# A nanobody against a bacterial DUF2958 domain

This site poses a problem of mixed chemistry. Aromatic and aliphatic side chains, which a partner can shield from water, lie beside glutamates, which are costly to bury without a hydrogen bond or an opposite charge. A binder has to accommodate both within one small surface.

The target is a bacterial DUF2958 domain-containing protein, possibly just one domain of it: MISDYKDERQGRIPRLYQTESIPAEEKLIYHHFFIGDSHWYAAEFDGEDIFFGYAILNGDLQNAEWGYFSLQELKNVKFGPLRVEVDCSWEVKRFQEI

The starting binder is a nanobody of 124 residues: QVKLEESGGGLVQAGGSLRLSCAASERDVNFAIMAWFRQAPGAEREFVAVIDGKRGTTYYADSVKGRFTISRDNAKVTVYLQMNNLKREDTAVYFCAVKFLRFGITDEEKYPYWGQGTQVTVSS

Backbone model:
Amino acid sequence: MISDYKDERQGRIPRLYQTESIPAEEKLIYHHFFIGDSHWYAAEFDGEDIFFGYAILNGDLQNAEWGYFSLQELKNVKFGPLRVEVDCSWEVKRFQEI
Amino acid sequence: QVKLEESGGGLVQAGGSLRLSCAASERDVNFAIMAWFRQAPGAEREFVAVIDGKRGTTYYADSVKGRFTISRDNAKVTVYLQMNNLKREDTAVYFCAVKFLRFGITDEEKYPYWGQGTQVTVSS
Repeated sequence: MISDYKDERQGRIPRLYQTESIPAEEKLIYHHFFIGDSHWYAAEFDGEDIFFGYAILNGDLQNAEWGYFSLQELKNVKFGPLRVEVDCSWEVKRFQEI
Repeated sequence: QVKLEESGGGLVQAGGSLRLSCAASERDVNFAIMAWFRQAPGAEREFVAVIDGKRGTTYYADSVKGRFTISRDNAKVTVYLQMNNLKREDTAVYFCAVKFLRFGITDEEKYPYWGQGTQVTVSS
């Protein structure tokens, strides 16, 4: 069975490339996924597997960057007993508010 | 859905060269981790080479270092494997694979997207 992530079919999260004209700091972040000190903030989703968003790996803020990441891959990330969690309390907000 | 198609395999004499190509269906693959794996008859699939599409950095299995070069063409969304000084031990089906997370880039089980494979046969 697959993670608790819900694809909101009402079109709330933009499809890939739809926010290309929006500055990074103004992009809305619809989801927060995390494991330990690693975080993924999703701004766009293709409706199937691929997100576009901001990733912080192992707390390394200096190398944090915008990019693509796969839902399928996130579901298989393991650090000992830890698995990637969906932040169920996440409220949509601008990237700069993070 | 990412789809991958390998080409360029064939029969070649030892010491010769081949260039494999892997065409991807989606432009977001240009920013992905793109790798080649191979499987010889009766063996487990093994890592060959990987390129980080965003950073351009590469990594090679020890058995192919200095002989194989991985590269890509962003305009065509294509990754290449240039194989020089081929040996009989290089005989295998070669697979292109793609992932997006930078964890486990040499670990085949971490790759969600695979091509069908192309046969490379090195004769004496």

Numbering runs sequentially along each chain, without an antibody scheme. All structures and binding changes here come from computation on predicted interfaces, and none is measured. Each design swaps a few binder residues in the baseline, meaning the best design so far.

## CDR3 and the target's nonpolar surface

The first design makes F31A and L101D. F31, in CDR1, rests against target Y68. L101, in CDR3, lies against target F69, E73 and L74, and its backbone hydrogen-bonds to E73. The predicted outcome is a large loss of affinity, with no reliable placement of the binder. Alanine gives up a ring, and aspartate brings negative charge toward nonpolar groups and a glutamate, so either could be responsible.

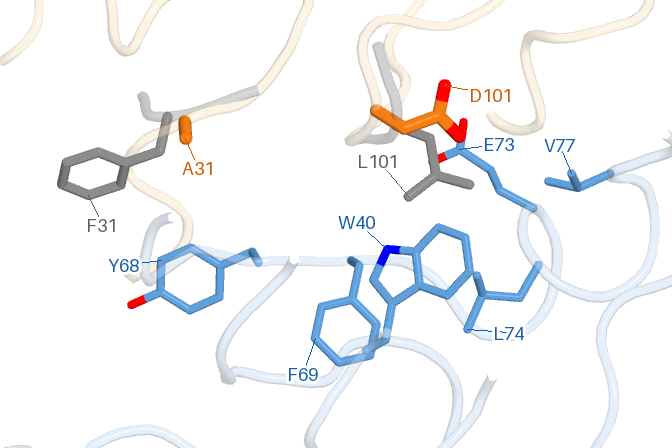
L101D and F31A are laid onto the baseline pose near target Y68, F69, E73 and L74, with old side chains gray, new ones orange and target residues blue. The close-ups each come from a single predicted structure, whose polar contacts are dashed; the discussion ignores those that don't recur across predictions.

Next come F100R, F103L and P112L, all in CDR3. F100 covers target I50, Y68, F69 and S70, with a backbone hydrogen bond to E73. F103 meets target W40, L57 and V77, while P112 meets target Q72 and E73. Incorporating these swaps is expected to reduce affinity sharply, and the pose becomes uncertain. Altering three packing points of one loop may disturb its whole fit.

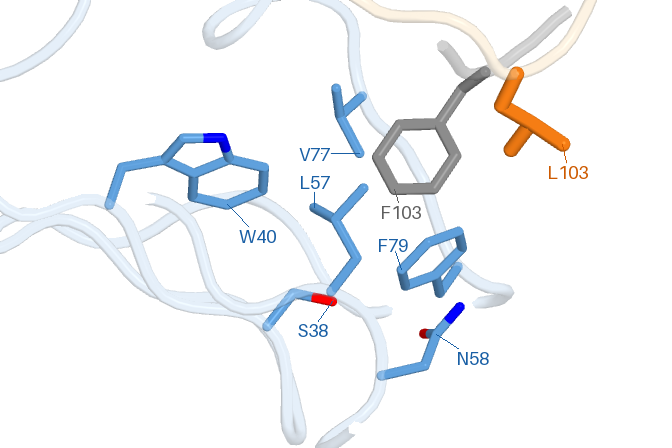
F103L is overlaid on the baseline pose beside target W40, L57 and V77.

Another design pairs G53M with F103Y. G53, in CDR2, has no lasting target contact, and F103 occupies the target's W40, L57 and V77 patch. Set against the baseline, its predicted binding is better. Yet neither M53 nor Y103 touches the target consistently. Binder Q1 also loses its backbone hydrogen bond to target E48, and binder K54 stops packing against target E65. The contacts do not explain the gain. Both swaps enter the baseline.

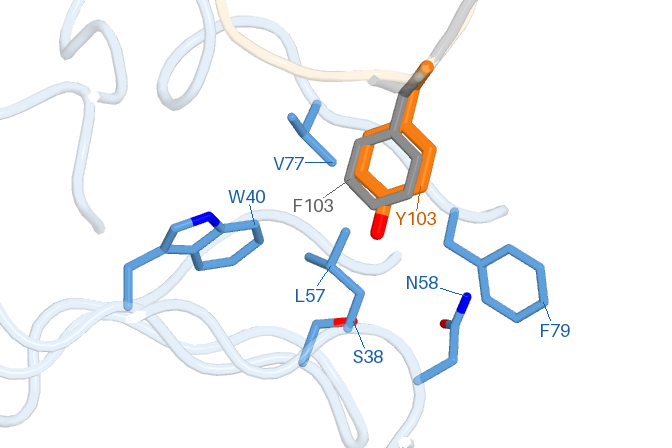
F103Y is shown near target W40, L57 and V77.

## CDR1 and CDR3 around target Y68

D28I, F100Y and L101N are tested together. D28, in CDR1, touches target Y68, F100 spans target I50, Y68, F69 and S70, and L101 contacts target F69, E73 and L74. This variant's computed affinity appears far lower than the baseline's. I28 additionally reaches target Y17 and I50, and Y100 keeps the old ring's contacts. N101 gains a hydrogen bond to the backbone of target S70 but leaves F69 and L74. That lost nonpolar packing is the likeliest cost.

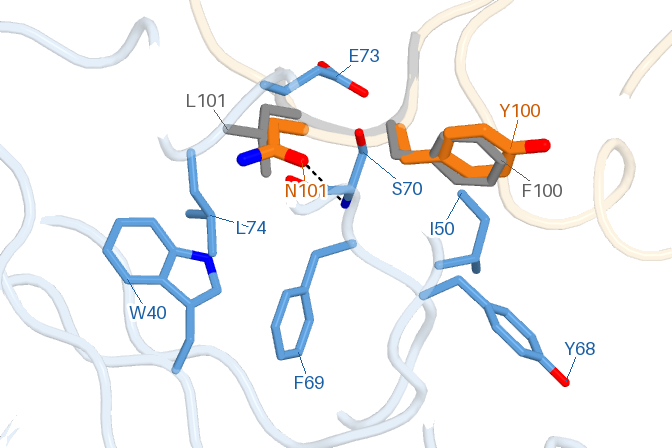
F100Y and L101N appear with target I50, Y68, F69, S70, E73 and L74.

R27N, D28P and F31L all fall in CDR1. R27 only grazes target Y17, while D28 and F31 both touch target Y68. From what the model says, the set likely diminishes binding. N27 still just brushes Y17, P28 meets Y17 and Y68, and L31 stays on Y68. Elsewhere, binder K54 packs against target E65 again and binder F100 leaves target S70. The contacts give no clear cause, though proline may constrain the loop awkwardly.

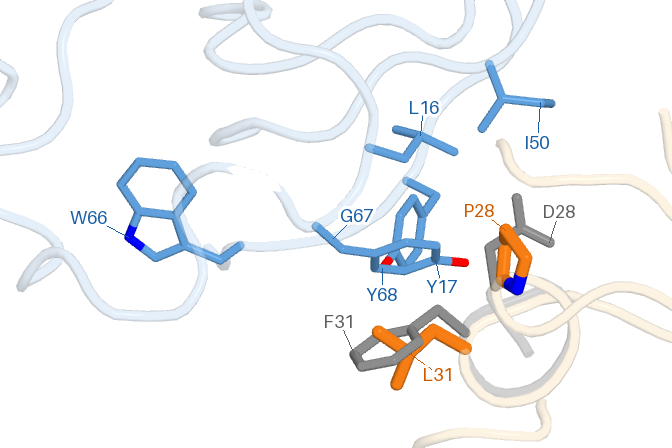
D28P and F31L are drawn beside target Y17 and Y68.

F31I, K54S and F100L involve all three loops. F31 and F100 both lean on target Y68, and K54, in CDR2, forms a salt bridge with target E65. The prediction is a large loss of affinity. The binder shifts, I31 and S54 hold no stable contacts, and L100 lets go of target I50 and S70. Binder R55 also loses its bridge to E65. Weaker packing and lost charge pairing probably add up.

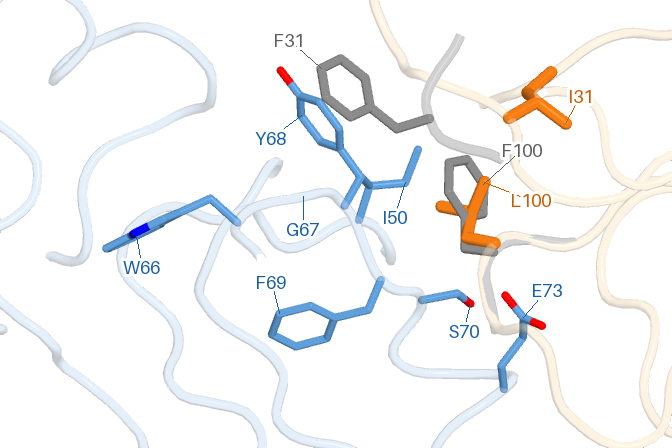
F100L and F31I are shown around target I50, Y68 and F69.

F31V and F100H replace the same two rings on target Y68, this time leaving K54 alone. Incorporating them is predicted to reduce affinity greatly. V31 still touches Y68, and H100 retains every partner except target S70. A contact can persist while its quality falls: valine offers less surface than phenylalanine, and histidine may pay more to leave water.

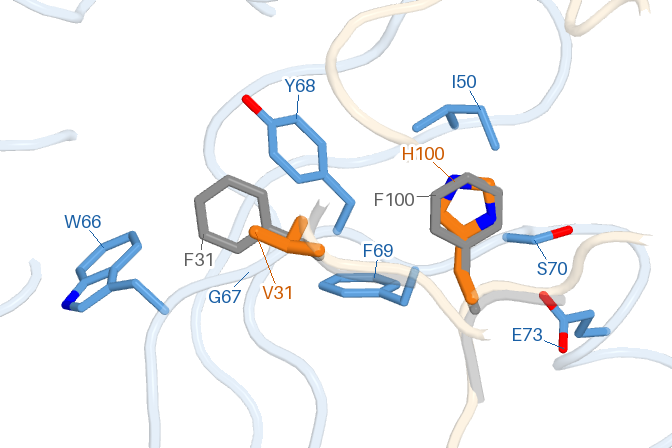
F100H and F31V appear beside target I50, Y68, F69 and S70.

The next design carries R27W, F100M and Y113R. R27 skims target Y17, and F100 covers the target surface from I50 to S70. Y113, in CDR3, hydrogen-bonds to target D49 and rests on I50. Against the baseline, its modelled binding is far worse, and no trustworthy pose emerges. Both rings contacting I50 give way to flexible chains, which may loosen that side of the interface.

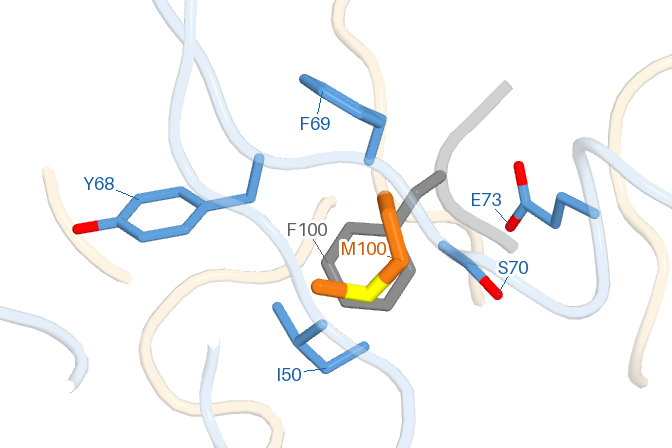
F100M is drawn with target I50, Y68, F69, S70 and E73.

F100L returns, now with P112V. F100 again starts on target I50, Y68, F69 and S70, and P112 lies against target Q72 and E73. Predicted affinity appears far lower than the baseline's, and the model cannot settle on a pose. Leucine may fit this surface poorly, or removing proline's backbone restraint may change the shape of CDR3.

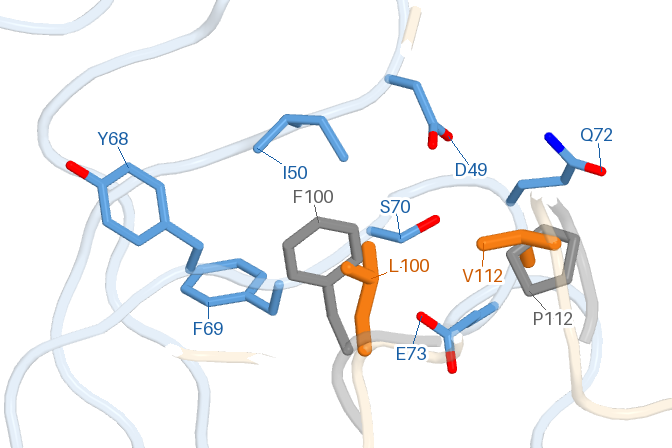
F100L and P112V are laid onto the baseline pose near target I50, Y68, Q72 and E73.

## The CDR3 residues near target E65 and E73

R27H, L101Q and R102I come next. R27 has a glancing contact with target Y17, L101 sits against target F69, E73 and L74, and R102 forms a salt bridge with target E65. According to the model, these swaps likely diminish binding severely, leaving the pose unresolved. A charge pair is removed, and position 101 again turns polar. The latter fits the aspartate and asparagine results.

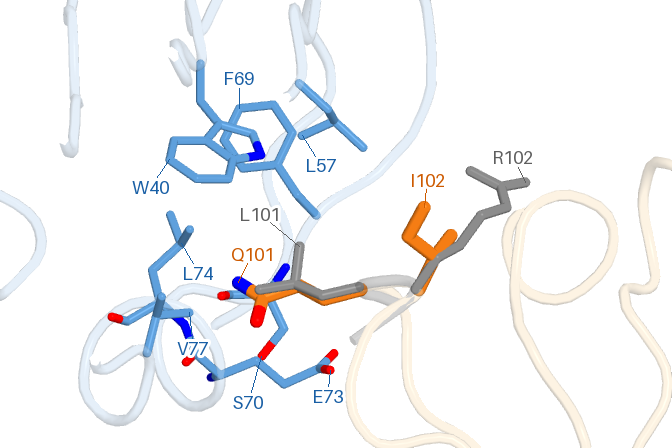
L101Q and R102I are overlaid on the baseline pose among target W40, F69, E73 and L74.

Consider F31Y, K99R and L101R. F31 contacts target Y68. K99 lies along target E73 and forms a salt bridge with it, and L101 touches E73 as well as target F69 and L74. The predicted outcome is a large loss of affinity, without a dependable pose. Arginine could in principle pair with E73, but the nonpolar neighbours of position 101 probably suit it badly.

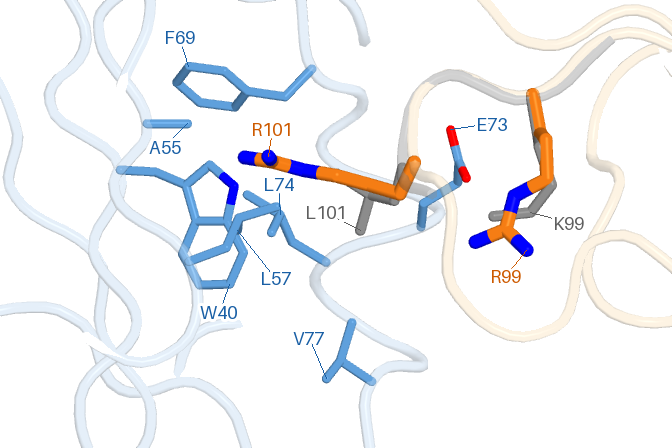
L101R and K99R are placed on the baseline pose near target F69, E73 and L74.

## Target I50 and the neighbouring surfaces

D28Y, F100Y and Y113K surround one patch. D28 touches target Y68, F100 covers target I50, Y68, F69 and S70, and Y113 meets target D49 and I50. Incorporating the three is expected to boost affinity. Y28 spreads across target L16, I50 and Y68, and binder L101 gains target W40. Y100 keeps all its partners but S70, while K113 has no lasting contact. The larger nonpolar surface at 28 plausibly helps, though it is not tested alone. All three swaps join the baseline, and the presence of F100Y here supports suspecting L101N in the earlier loss.

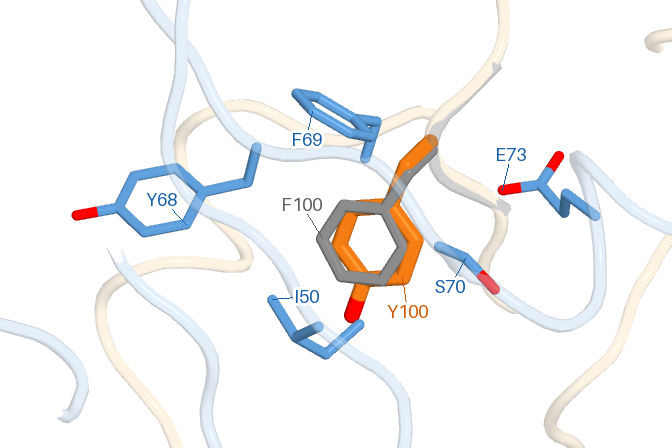
F100Y is shown against target I50, Y68, F69, S70 and E73.

From this baseline come F31W, Y100E and Y103F. F31 touches target Y68, Y100 covers target I50, Y68 and F69, and Y103 now rests on target V77. In comparison, the variant's predicted binding is far worse. W31 stays on Y68, and F103 trades V77 for target L57. E100 packs only against I50 and sits close to target E73, while binder L101 loses target W40 and L74. Repulsion between the glutamates may be displacing the loop.

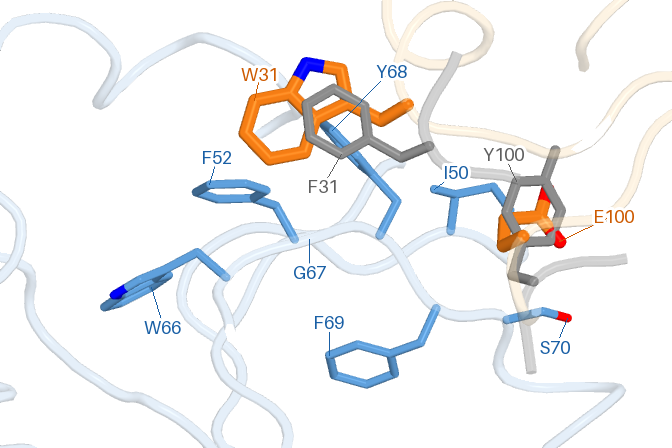
Y100E and F31W appear with target I50, F52, Y68 and F69.

K54N and P112S follow. K54 pairs with target E65, and P112 lies against target Q72 and E73. The variant's modelled affinity appears lower than the baseline's. Neither N54 nor S112 keeps a regular contact, although binder Y100 gains packing with E73. That addition probably falls short of replacing both a salt bridge and the proline's contacts.

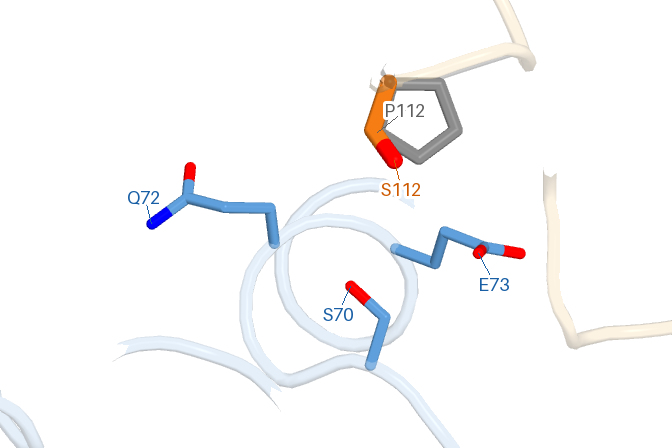
P112S is drawn beside target S70, Q72 and E73.

## The flanks at target Y17 and V77

Y28W, R55L and Y103G form the next design. Y28 covers target L16, I50 and Y68, R55 makes a salt bridge with target E65, and Y103 touches target V77. From what the model says, they likely diminish binding greatly, and no credible pose is found. Crowding at 28, lost charge at 55 and the missing side chain at 103 are all possible causes.

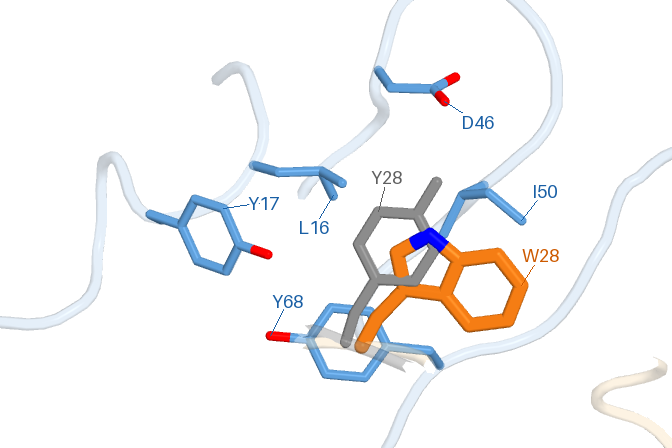
Y28W is laid onto the baseline pose near target L16, Y17, I50 and Y68.

Now take R27Y, F31L and Y103I. In this baseline, R27 lies against target Y17 and forms a salt bridge with target E20. F31 contacts target Y68, and Y103 contacts target V77. The prediction is a large loss of affinity. Y27 makes no stable contact, whereas L31 and I103 keep their partners. The vanished salt bridge is the visible cost, and two aliphatic chains may also cover less than the rings did.

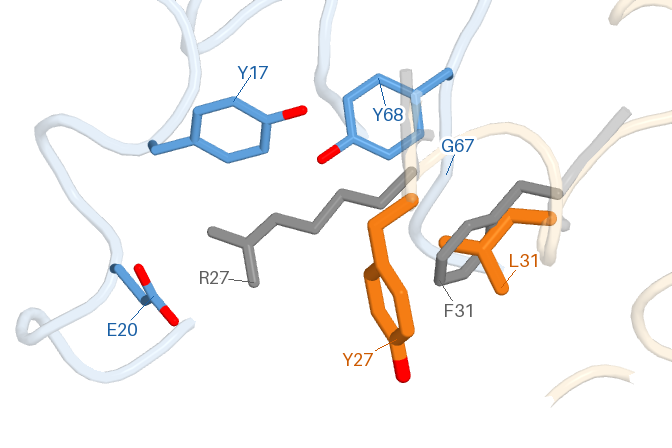
F31L and R27Y are shown with target Y17, E20 and Y68.

Y28A, R55K and Y103F alter the ring on target L16, I50 and Y68, the arginine paired with target E65, and the ring on target V77. Incorporating them is predicted to reduce affinity. A28 keeps Y68 but loses L16 and I50, and F103 stays on V77. K55 has no lasting contact, and binder R102 also loses its bridge to E65. New hydrogen bonds from binder E26 and the backbones of R27 and A28 to target Y17 apparently do not compensate. Keeping a charge does not guarantee keeping a salt bridge.

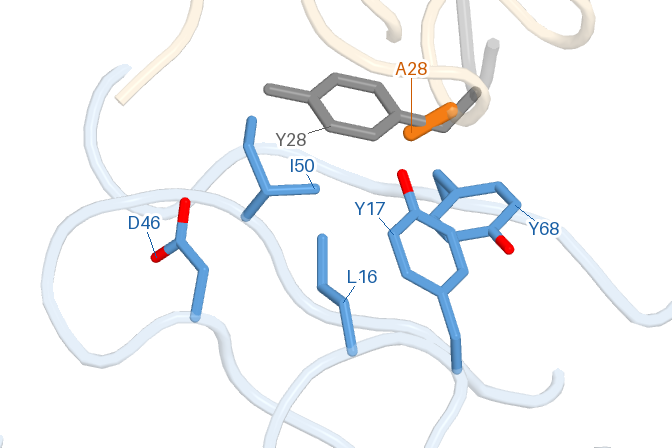
Y28A appears beside target L16, Y17, I50 and Y68.

Y100G, R102T and Y103F all lie in CDR3. Y100 covers target I50, Y68 and F69, with a backbone hydrogen bond to E73. R102 pairs with target E65, and Y103 touches target V77. Set against the baseline, this design's predicted binding is better, and the binder shifts. G100 keeps only the backbone bond. T102 meets target W40 and hydrogen-bonds to E73, while F103 settles among target S38, W40, L57, N58 and V77.

Elsewhere, binder Y28 gains target Y17, and binder F31 gains target F52 and G67. Binder K54 loses its bridge to E65, and binder K99 and L101 stop packing against E73 and W40, respectively. Y103F has appeared in two designs that lost ground, so the gain probably depends on the combination, with smaller residues at 100 and 102 letting the loop reseat. All three swaps are kept.

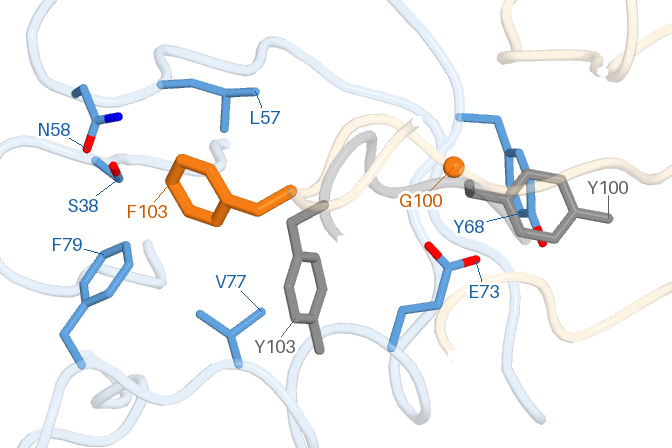
Y103F and Y100G are drawn with target S38, L57, N58, Y68, E73 and V77.

## The whole interface

That last design is the best overall: QVKLEESGGGLVQAGGSLRLSCAASERYVNFAIMAWFRQAPGAEREFVAVIDMKRGTTYYADSVKGRFTISRDNAKVTVYLQMNNLKREDTAVYFCAVKGLTFGITDEEKYPKWGQGTQVTVSS

It differs from the start by D28Y, G53M, F100G, R102T and Y113K, with position 103 back at phenylalanine. Its predicted binding is far better than the start's, and its interface is modelled with confidence.

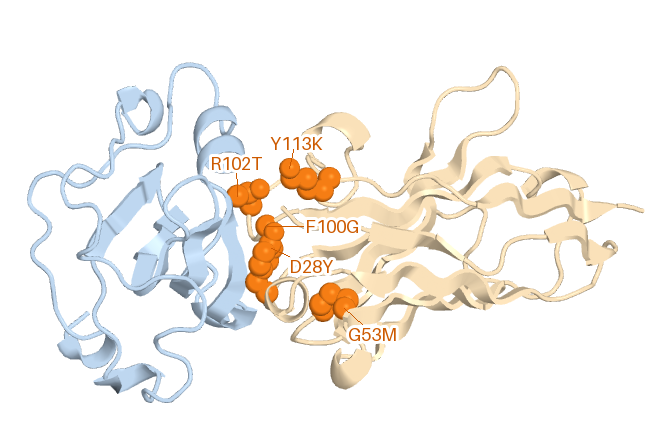
The final complex shows the target in pale blue and the binder in pale orange, with side chains that differ from the start as orange spheres.

The predictions favor nonpolar side chains at binder positions 28, 31, 101 and 103, although no swap was tested singly. Y28 covers target L16, Y17, I50 and Y68, and F103 fills the patch around target W40, L57 and V77. In the final pose, F31 meets target F52 and G67, L101 meets target A55, E65 and G67, and both make backbone-to-backbone hydrogen bonds with target Y68. Every design replacing F31, L101 or P112, which rests on target E73, is predicted to bind worse.

For the target's glutamates, the predictions favor charged or hydrogen-bonding partners: binder R27 for E20, R55 for E65, and K99 and T102 for E73. Position 100 depends on context. It carries phenylalanine or tyrosine in the earlier baselines, but glycine serves alongside T102 and F103, with the backbone bond to E73 retained.

The changes to avoid, on these predictions, are polar or charged side chains at 101, an acid at 100 beside target E73, and giving up the ring at 31 or 103.